The target is a regulatory subunit of the bacterial RuvABC resolvasome, which processes Holliday junctions; the sequence may cover just one domain. Its site is a largely hydrophobic surface of strands, helices and loops, with acidic side chains alongside.

Target: MIGRLQGILLEKQPPEILLNVQGVGYELLLPMTSFYDLPEIGQETTLFTHLVVREDAHLLFGFAQKTDRTLFRELIKTNGVWA

Starting antibody Fv: VH: QVQLVQSGAEVKKPGSSVKVSCKASGGTFLDDAISWVRQAPGQGLEYLGYILPIIDAANYNEKFKGRVTITADKSTSTAYMELSSLRSEDTAVYYCARGKGFETPRRTGFDVWGQGTMVTVSS VL: DVVMTQSPLSLPVTLGQPASISCRSSQSLLDDNGISYLNWFQQRPGQSPRRLIYKASNRASGVPDRFSGSGSGTDFTLKISRVEAEDVGVYYCMQTLGYVFTFGQGTKLEIK

The two are predicted to dock like this:
């Protein structure tokens, strides 16, 4: 379970980013509203995260605000999408 | 989650815009990535971009920067591709394609394709 | 952009004989786990493309076992062990490791 990441923004290509956390590169998917809040490449940022685990996939979603993550979690429950 | 059905053929003048729809049936639209690819007459395939409806976020091929907009309507399970400032070289068949299961098309590829939409740009 | 180069561009084949199509990328398509993000598609005349192979060597559902993919990194091959009449069409490789996906030019397979 990964709830929060703080690191150096290495790449951003919507909707994807690469975040370096102490030498570990995390690939994250961000909604555009959170994407617009990102700093320039090379700068530090903090993201609230939600990990989706499937048999053959691990996807990490990132959000600028906790409230955005809460809304995402409600969206996936309401539409029958299971984390 | 077997079929993607696209809107019908369009004839457009240079400088106008076209919006092609791609309706998904038989599956969970929210989990999918919907990509757009075009094919000019007698030519190969060219990637335009994709959308992840679950987070309402899109990737675009920089070649089309500022001219392509990809959107999704979750309530109708429909993705849209709009191409603006049309030129004669934009004449092509436009395909939507999907990859399933919470992943970007980078990992899933394109496992289901729509039937294609012919867009003709002529004066 | 990653450039994908197919050869040959035209491939006449006698029914029942094997066919082989090459695809080369300008950069490695390997991820850290040794997976190559290379796809093969078939486009029959007048039809939409359909996926044959994903991750270089995995056959998509419903694809006959006479189709196989091989290769890793930069060099990939699609093989058809015994060409049938229904195999006529254009074959495309596509890479999806980069942020902008790119296709090869296509290989037109014809029965002679």
């Amino acid at each position: 379970m990964i709830g929060r990441l703080q690191g150096i923004l290495l790449e951003k290509q919507p909707p994807e980013i690469l975040l370096n956390v102490q030498g570990v590169g995390y690939e994250l998917l961000l909604p555009m509203t959170s994407f617009y809040d990102l700093p320039e490449i090379g700068q530090e940022t903090t993201l609230f995260t939600h990990l989706v685990v499937r048999e053959d996939a691990h996807l990490l979603f990132g959000f600028a605000q906790k409230t955005d993550r809460t809304l995402f979690r409600e969206l996936i429950k309401t539409n029958g999408v299971w984390a | 989650q077997v079929q993607l059905v696209q809107s019908g053929a369009e004839v457009k003048k240079p400088g106008s815009s076209v919006k092609v729809s791609c309706k998904a049936s038989g599956g969970t639209f929210l989990d999918d990535a919907i990509s757009w690819v075009r094919q000019a007459p007698g030519q190969g395939l060219e990637y335009l971009g994709y959308i992840l409806p679950i987070i309402d976020a899109a990737n675009y091929n920089e070649k089309f920067k500022g001219r392509v907009t990809i959107t999704a309507d979750k309530s109708t399970s429909t993705a849209y591709m709009e191409l603006s400032s049309l030129r004669s070289e934009d004449t092509a068949v436009y395909y939507c394609a999907r990859g399933k299961g919470f992943e970007t098309p980078r990992r899933t590829g394109f496992d289901v394709w729509g039937q294609g939409t012919m867009v003709t740009v002529s004066s | 952009d990653v450039v994908m180069t197919q050869s040959p561009l035209s491939l006449p084949v006698t029914l029942g004989q094997p066919a082989s199509i090459s695809c080369r990328s300008s950069q490695s398509l390997l991820d850290d786990n040794g997976i190559s993000y290379l796809n093969w598609f078939q486009q029959r005349p007048g039809q939409s493309p359909r996926r044959l192979i994903y991750k270089a060597s995995n056959r998509a559902s419903g694809v006959p076992d006479r189709f196989s993919g091989s290769g890793s990194g930069t060099d990939f091959t699609l093989k058809i062990s015994r060409v049938e009449a229904e195999d006529v069409g254009v074959y495309y490789c596509m890479q999806t490791l980069g942020y902008v996906f790119t296709f090869g030019q296509g290989t037109k397979l014809e029965i002679k």

Antibody residues carry HC (heavy chain) or LC (light chain) and are numbered sequentially along each chain; unprefixed residues belong to the target. All interfaces and binding changes here are computed, not measured.

The starting design is the initial reference, the best design so far. In CDR-H2, HC I54 rests against F61, F72 and I76, while HC I55 nestles among L29, L30, P31, F61 and F72. In CDR-H3, HC R106 and HC R107 form salt bridges with E16 and E27, respectively.

The first variant, HC A58→V in CDR-H2, leaves predicted affinity about the same. Valine packs against M32, which alanine only grazes, but neighboring HC A57 loses its own M32 contact, so the effects may cancel. The reference stands.

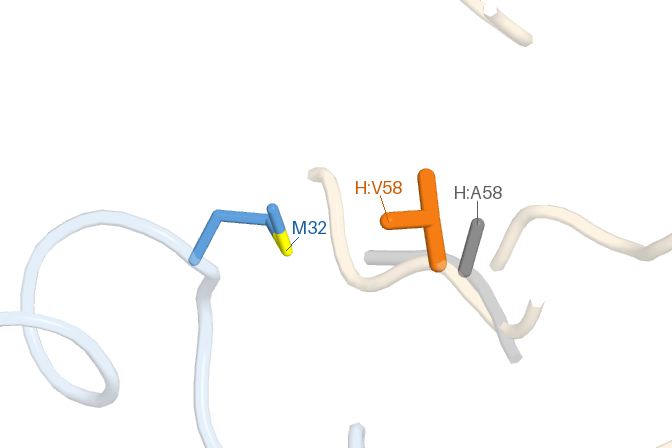
HC A58→V beside M32, with the old side chain gray, the new one orange and the target blue. Each close-up shows one of several predicted models, with close polar atoms joined by dashes; the text goes by what most predictions agree on, which may be fewer bonds.

Combining HC Y50→T, HC I54→Y and HC A58→Y is predicted to impair binding greatly. No reliable pose emerges, and the swaps are dropped. Threonine probably cannot reproduce the packing of HC Y50 on P15 or its hydrogen bond to E16, and the new tyrosines may crowd CDR-H2.

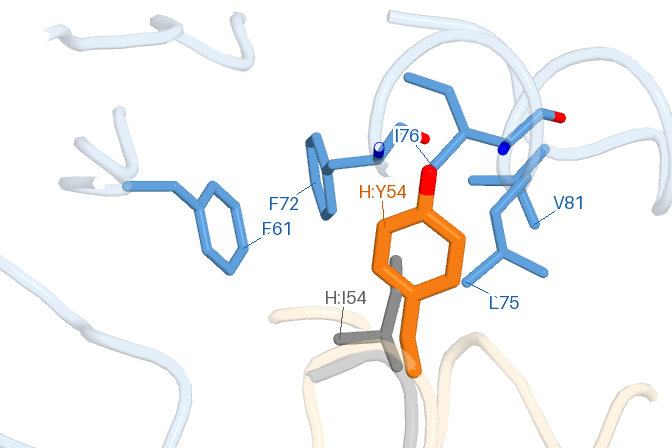
HC I54→Y laid onto the reference pose, near F61, F72, L75, I76 and V81.

With HC I55→D, HC A58→V, HC F102→E and LC Y99→M, predicted affinity falls sharply. The variant cannot be placed with confidence and is set aside. One plausible cause is the carboxylate at HC 55, since burying a charge among hydrophobic residues is costly, but that swap is not tested alone.

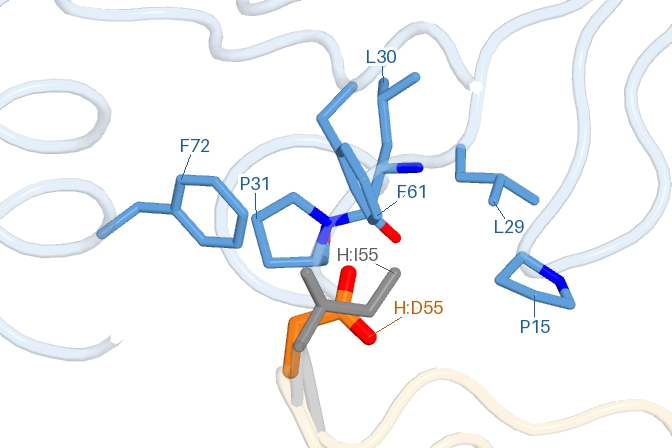
HC I55→D laid onto the reference pose, among L29, L30, P31, F61 and F72.

The set HC I54→V, HC G99→D and HC E103→L is computed to be strongly unfavorable. In the reference CDR-H3, HC G99 has no steady target contact, while HC E103 touches A57 and L59 close to the like charge of target D56. Any relief of that repulsion is apparently outweighed, though the uncertain pose leaves the cause open.

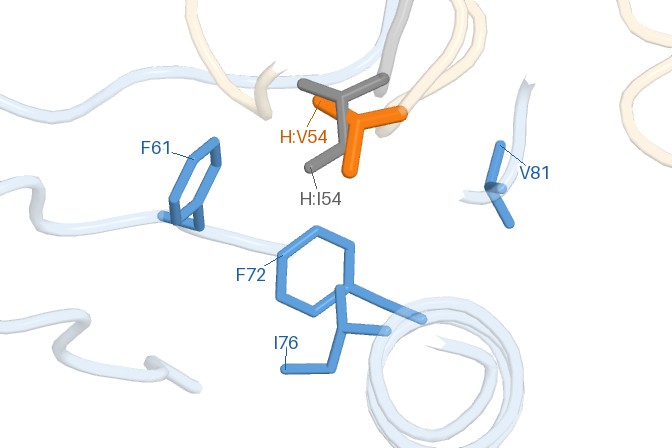
HC I54→V with F61, F72, I76 and V81.

The single swap HC F102→G in CDR-H3 is predicted to improve binding. Phenylalanine lies against V52, R54, L59 and V81, whereas glycine only brushes the target. In exchange, HC D31 and HC I54 both gain packing on W82. Removing the ring may let the other loops settle against this tryptophan, so even a side chain with many contacts can be a net cost. This variant becomes the reference.

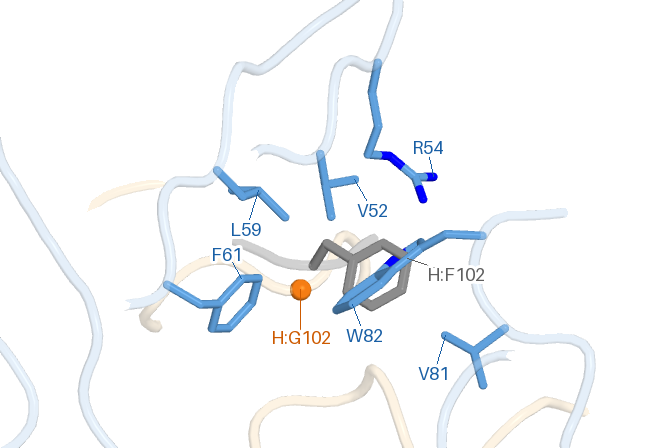
HC F102→G with V52, R54, L59, V81 and W82.

Predicted affinity is far lower with HC L30→T, HC I54→M and HC I55→W. In the reference, HC L30 of CDR-H1 contacts L75, N79 and V81, and both isoleucines meet F72. Threonine offers less hydrophobic surface and tryptophan may be too large, but without a dependable pose these remain guesses.

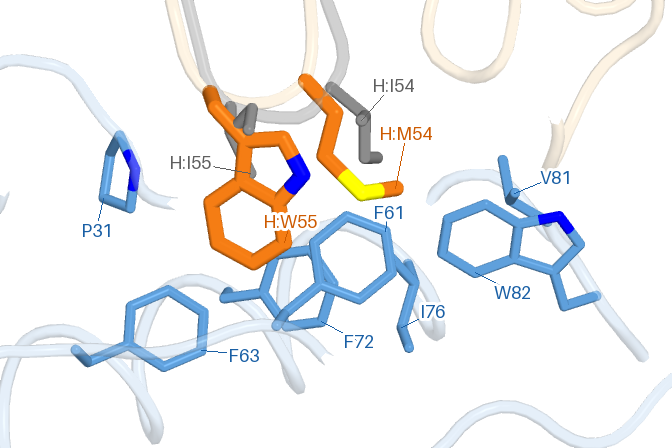
HC I55→W and HC I54→M laid onto the reference pose, near P31, F61, F63, F72 and W82.

Together, HC D31→L, HC N59→Q, HC G102→M and HC R106→K are predicted to impair binding severely. Methionine reaches F61, F72 and I76, but the pose shifts, and HC 31 and HC I54 lose their packing on W82. The hydrogen bond from HC 59 to the P14 backbone disappears, as does the salt bridge from HC 106 to E16. The new hydrophobic contacts seem a poor trade for these losses.

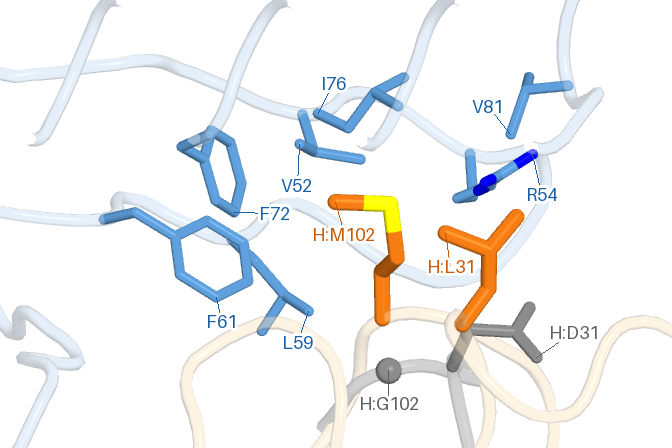
HC G102→M and HC D31→L with L59, F61, F72, I76 and V81.

For HC R106→H alone, predicted affinity falls steeply. A hydrogen bond replaces the salt bridge to E16, and packing on L75 and P31 is reduced elsewhere. HC R107 picks up a bridge to E16 without rescuing the variant. Histidine is shorter and mostly neutral, which suggests that this position needs arginine's reach and charge.

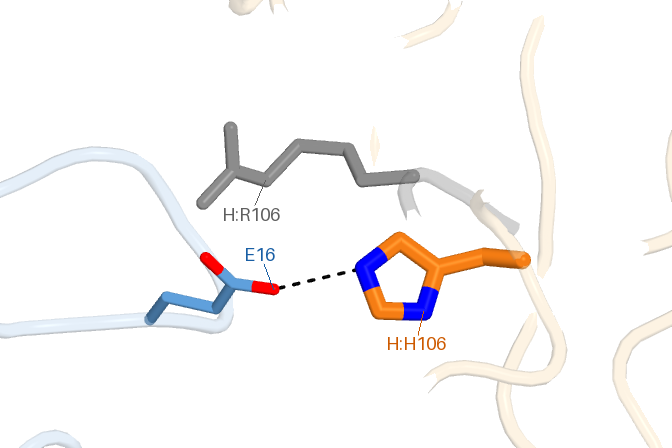
HC R106→H beside E16, with the reference binder laid onto the new pose.

HC G99→S is computed to be unfavorable. Neither residue makes steady contact with the target, yet HC L30 loses L75 and HC E103 loses L59. The effect is presumably indirect, perhaps through the shape of CDR-H3, and the reference is unchanged.

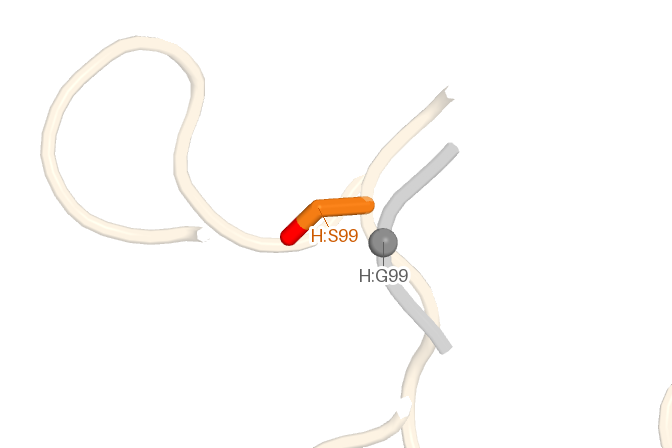
HC G99→S, with no target residue close enough to draw.

With HC R107→K, predicted affinity is essentially unchanged. Lysine preserves the salt bridge to E27, and the backbone of HC G101 gains a hydrogen bond to R54. Either positive side chain appears adequate here, and the reference keeps arginine.

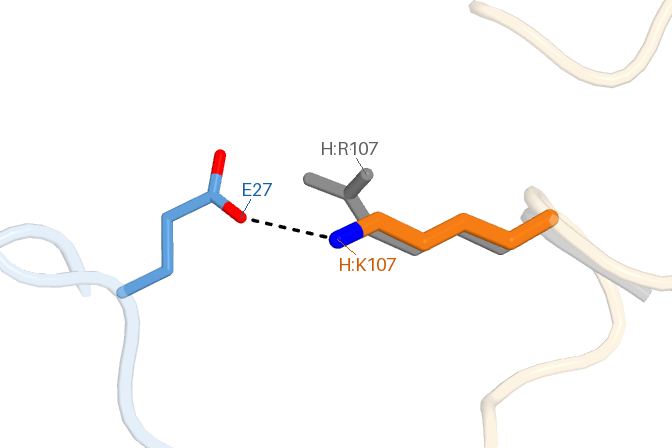
HC R107→K beside E27.

HC A57→S in CDR-H2 is predicted to impair binding. Serine keeps alanine's contacts with P15 and P31 and adds a hydrogen bond to the backbone of target L30, but it gives up M32, and HC E103 loses L59. The new bond may not repay the lost packing and the cost of stripping water from a hydroxyl. The swap is not kept.

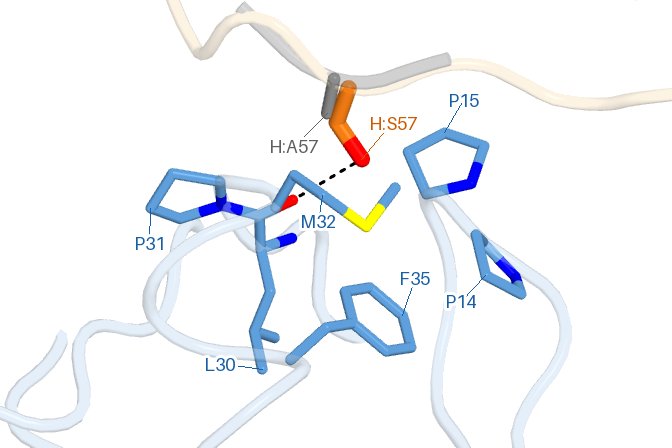
HC A57→S among target P15, L30, P31 and M32.

With HC D31→Q, HC I54→V, HC A58→I and LC Y99→M, predicted affinity rises. Glutamine retains V81 and W82, and valine keeps F72 and W82 while releasing L75 and I76. Isoleucine packs against M32. In CDR-L3, methionine stays on Q13 but lacks tyrosine's hydrogen bond to E11.

Nearby, HC I55 gains F63, HC T104 gains L29, and HC D56 forms a backbone-to-backbone hydrogen bond with M32, although HC L52 and HC A57 lose contacts. CDR-H2 may be better seated overall, but no single swap can take the credit. All four enter the new reference, including two seen earlier in unfavorable combinations.

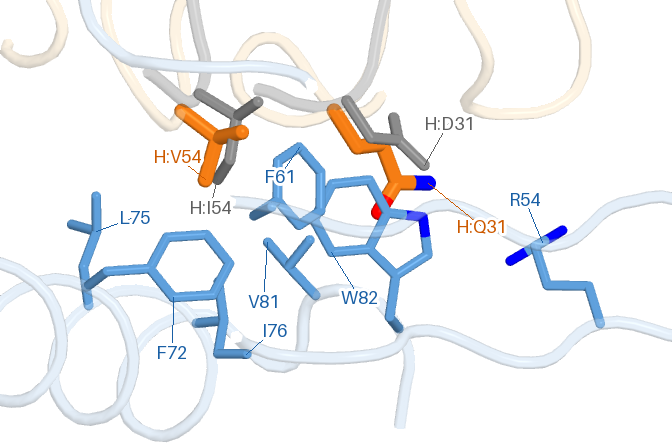
HC I54→V and HC D31→Q with F61, F72, L75, I76, V81 and W82.

Predicted affinity is lower with HC G102→Y. Tyrosine contacts target R54, D56, A57 and W82, where glycine only skims L59 and W82, so the contacts alone do not explain the result. Taken with the earlier phenylalanine, it suggests that a large ring fits poorly in this loop position. Glycine stays.

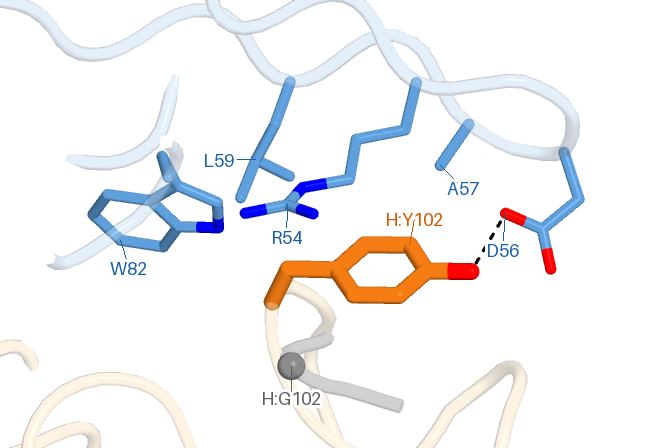
HC G102→Y with target R54, D56, A57, L59 and W82.

The combination HC D56→S, HC N59→R and HC R106→Y is computed to be highly unfavorable. It yields no trustworthy pose and is discarded. The replaced residues bond to the M32 backbone, the P14 backbone and E16, respectively. Losing the charge at HC 106 is a likely contributor, given the histidine result.

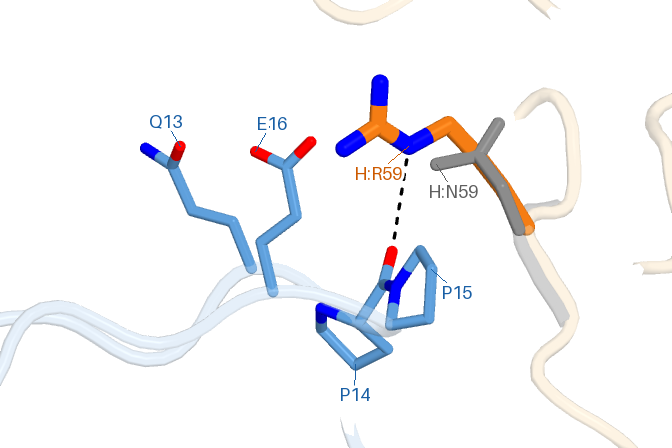
HC N59→R with Q13, P14, P15 and E16.

A variant carrying HC A57→G, HC G99→S and LC S36→N is predicted to improve binding. Glycine loosens the contact with P15, and neither HC 99 nor LC 36, in CDR-L1, steadily touches the target before or after. The gains lie elsewhere: HC L52 regains L29, HC V54 reaches F61, and the backbone of LC L97 hydrogen-bonds to Q13. Small loop adjustments may be responsible. Since HC G99→S is unfavorable alone in an earlier reference, it is either offset here or behaves differently in this setting. All three swaps are kept.

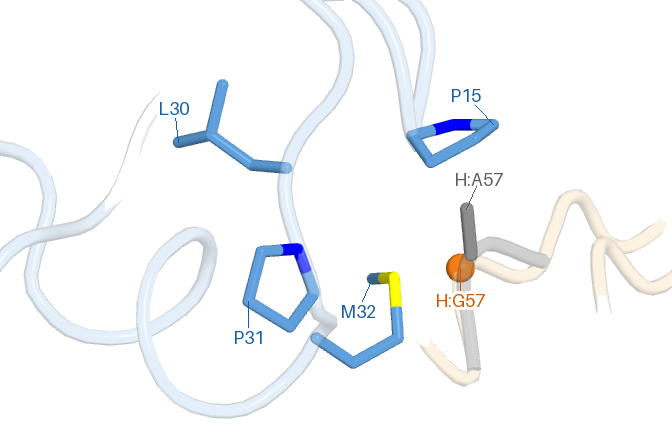
HC A57→G with target P15, L30, P31 and M32.

This last variant is the best overall, with far higher predicted affinity than the start. It carries HC D31→Q, HC I54→V, HC A57→G, HC A58→I, HC G99→S, HC F102→G, LC S36→N and LC Y99→M, and its interface is modelled with confidence.

Final design: VH: QVQLVQSGAEVKKPGSSVKVSCKASGGTFLQDAISWVRQAPGQGLEYLGYILPVIDGINYNEKFKGRVTITADKSTSTAYMELSSLRSEDTAVYYCARSKGGETPRRTGFDVWGQGTMVTVSS VL: DVVMTQSPLSLPVTLGQPASISCRSSQSLLDDNGINYLNWFQQRPGQSPRRLIYKASNRASGVPDRFSGSGSGTDFTLKISRVEAEDVGVYYCMQTLGMVFTFGQGTKLEIK

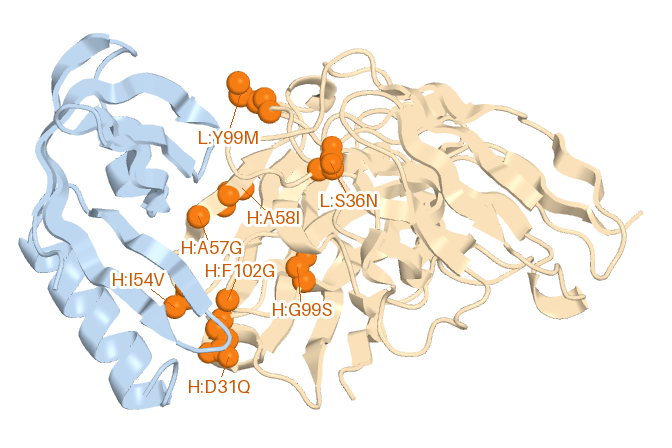
The final complex, with the target pale blue, the binder pale orange and side chains that differ from the start as orange spheres.

Against this target, the predictions favor a core of moderately sized aliphatic side chains in CDR-H2. HC L52, HC V54, HC I55 and HC I58 together cover L29 through M32, F61, F63, F72 and W82, while HC L30 and HC Q31 extend the interface over L75, N79, V81 and W82. Around this core they favor polar anchors: arginine at HC 106 for E16, arginine or lysine at HC 107 for E27, and hydrogen bonds from HC Y50 to E16 and from HC N59 to the P14 backbone. LC M99 adds packing on Q13 and P14.

The predictions prefer glycine to an aromatic ring at HC 102, and they disfavor histidine at HC 106 and serine at HC 57. Charge or added bulk at HC 55 and a ring at HC 54 also look risky, although that evidence comes only from combined swaps.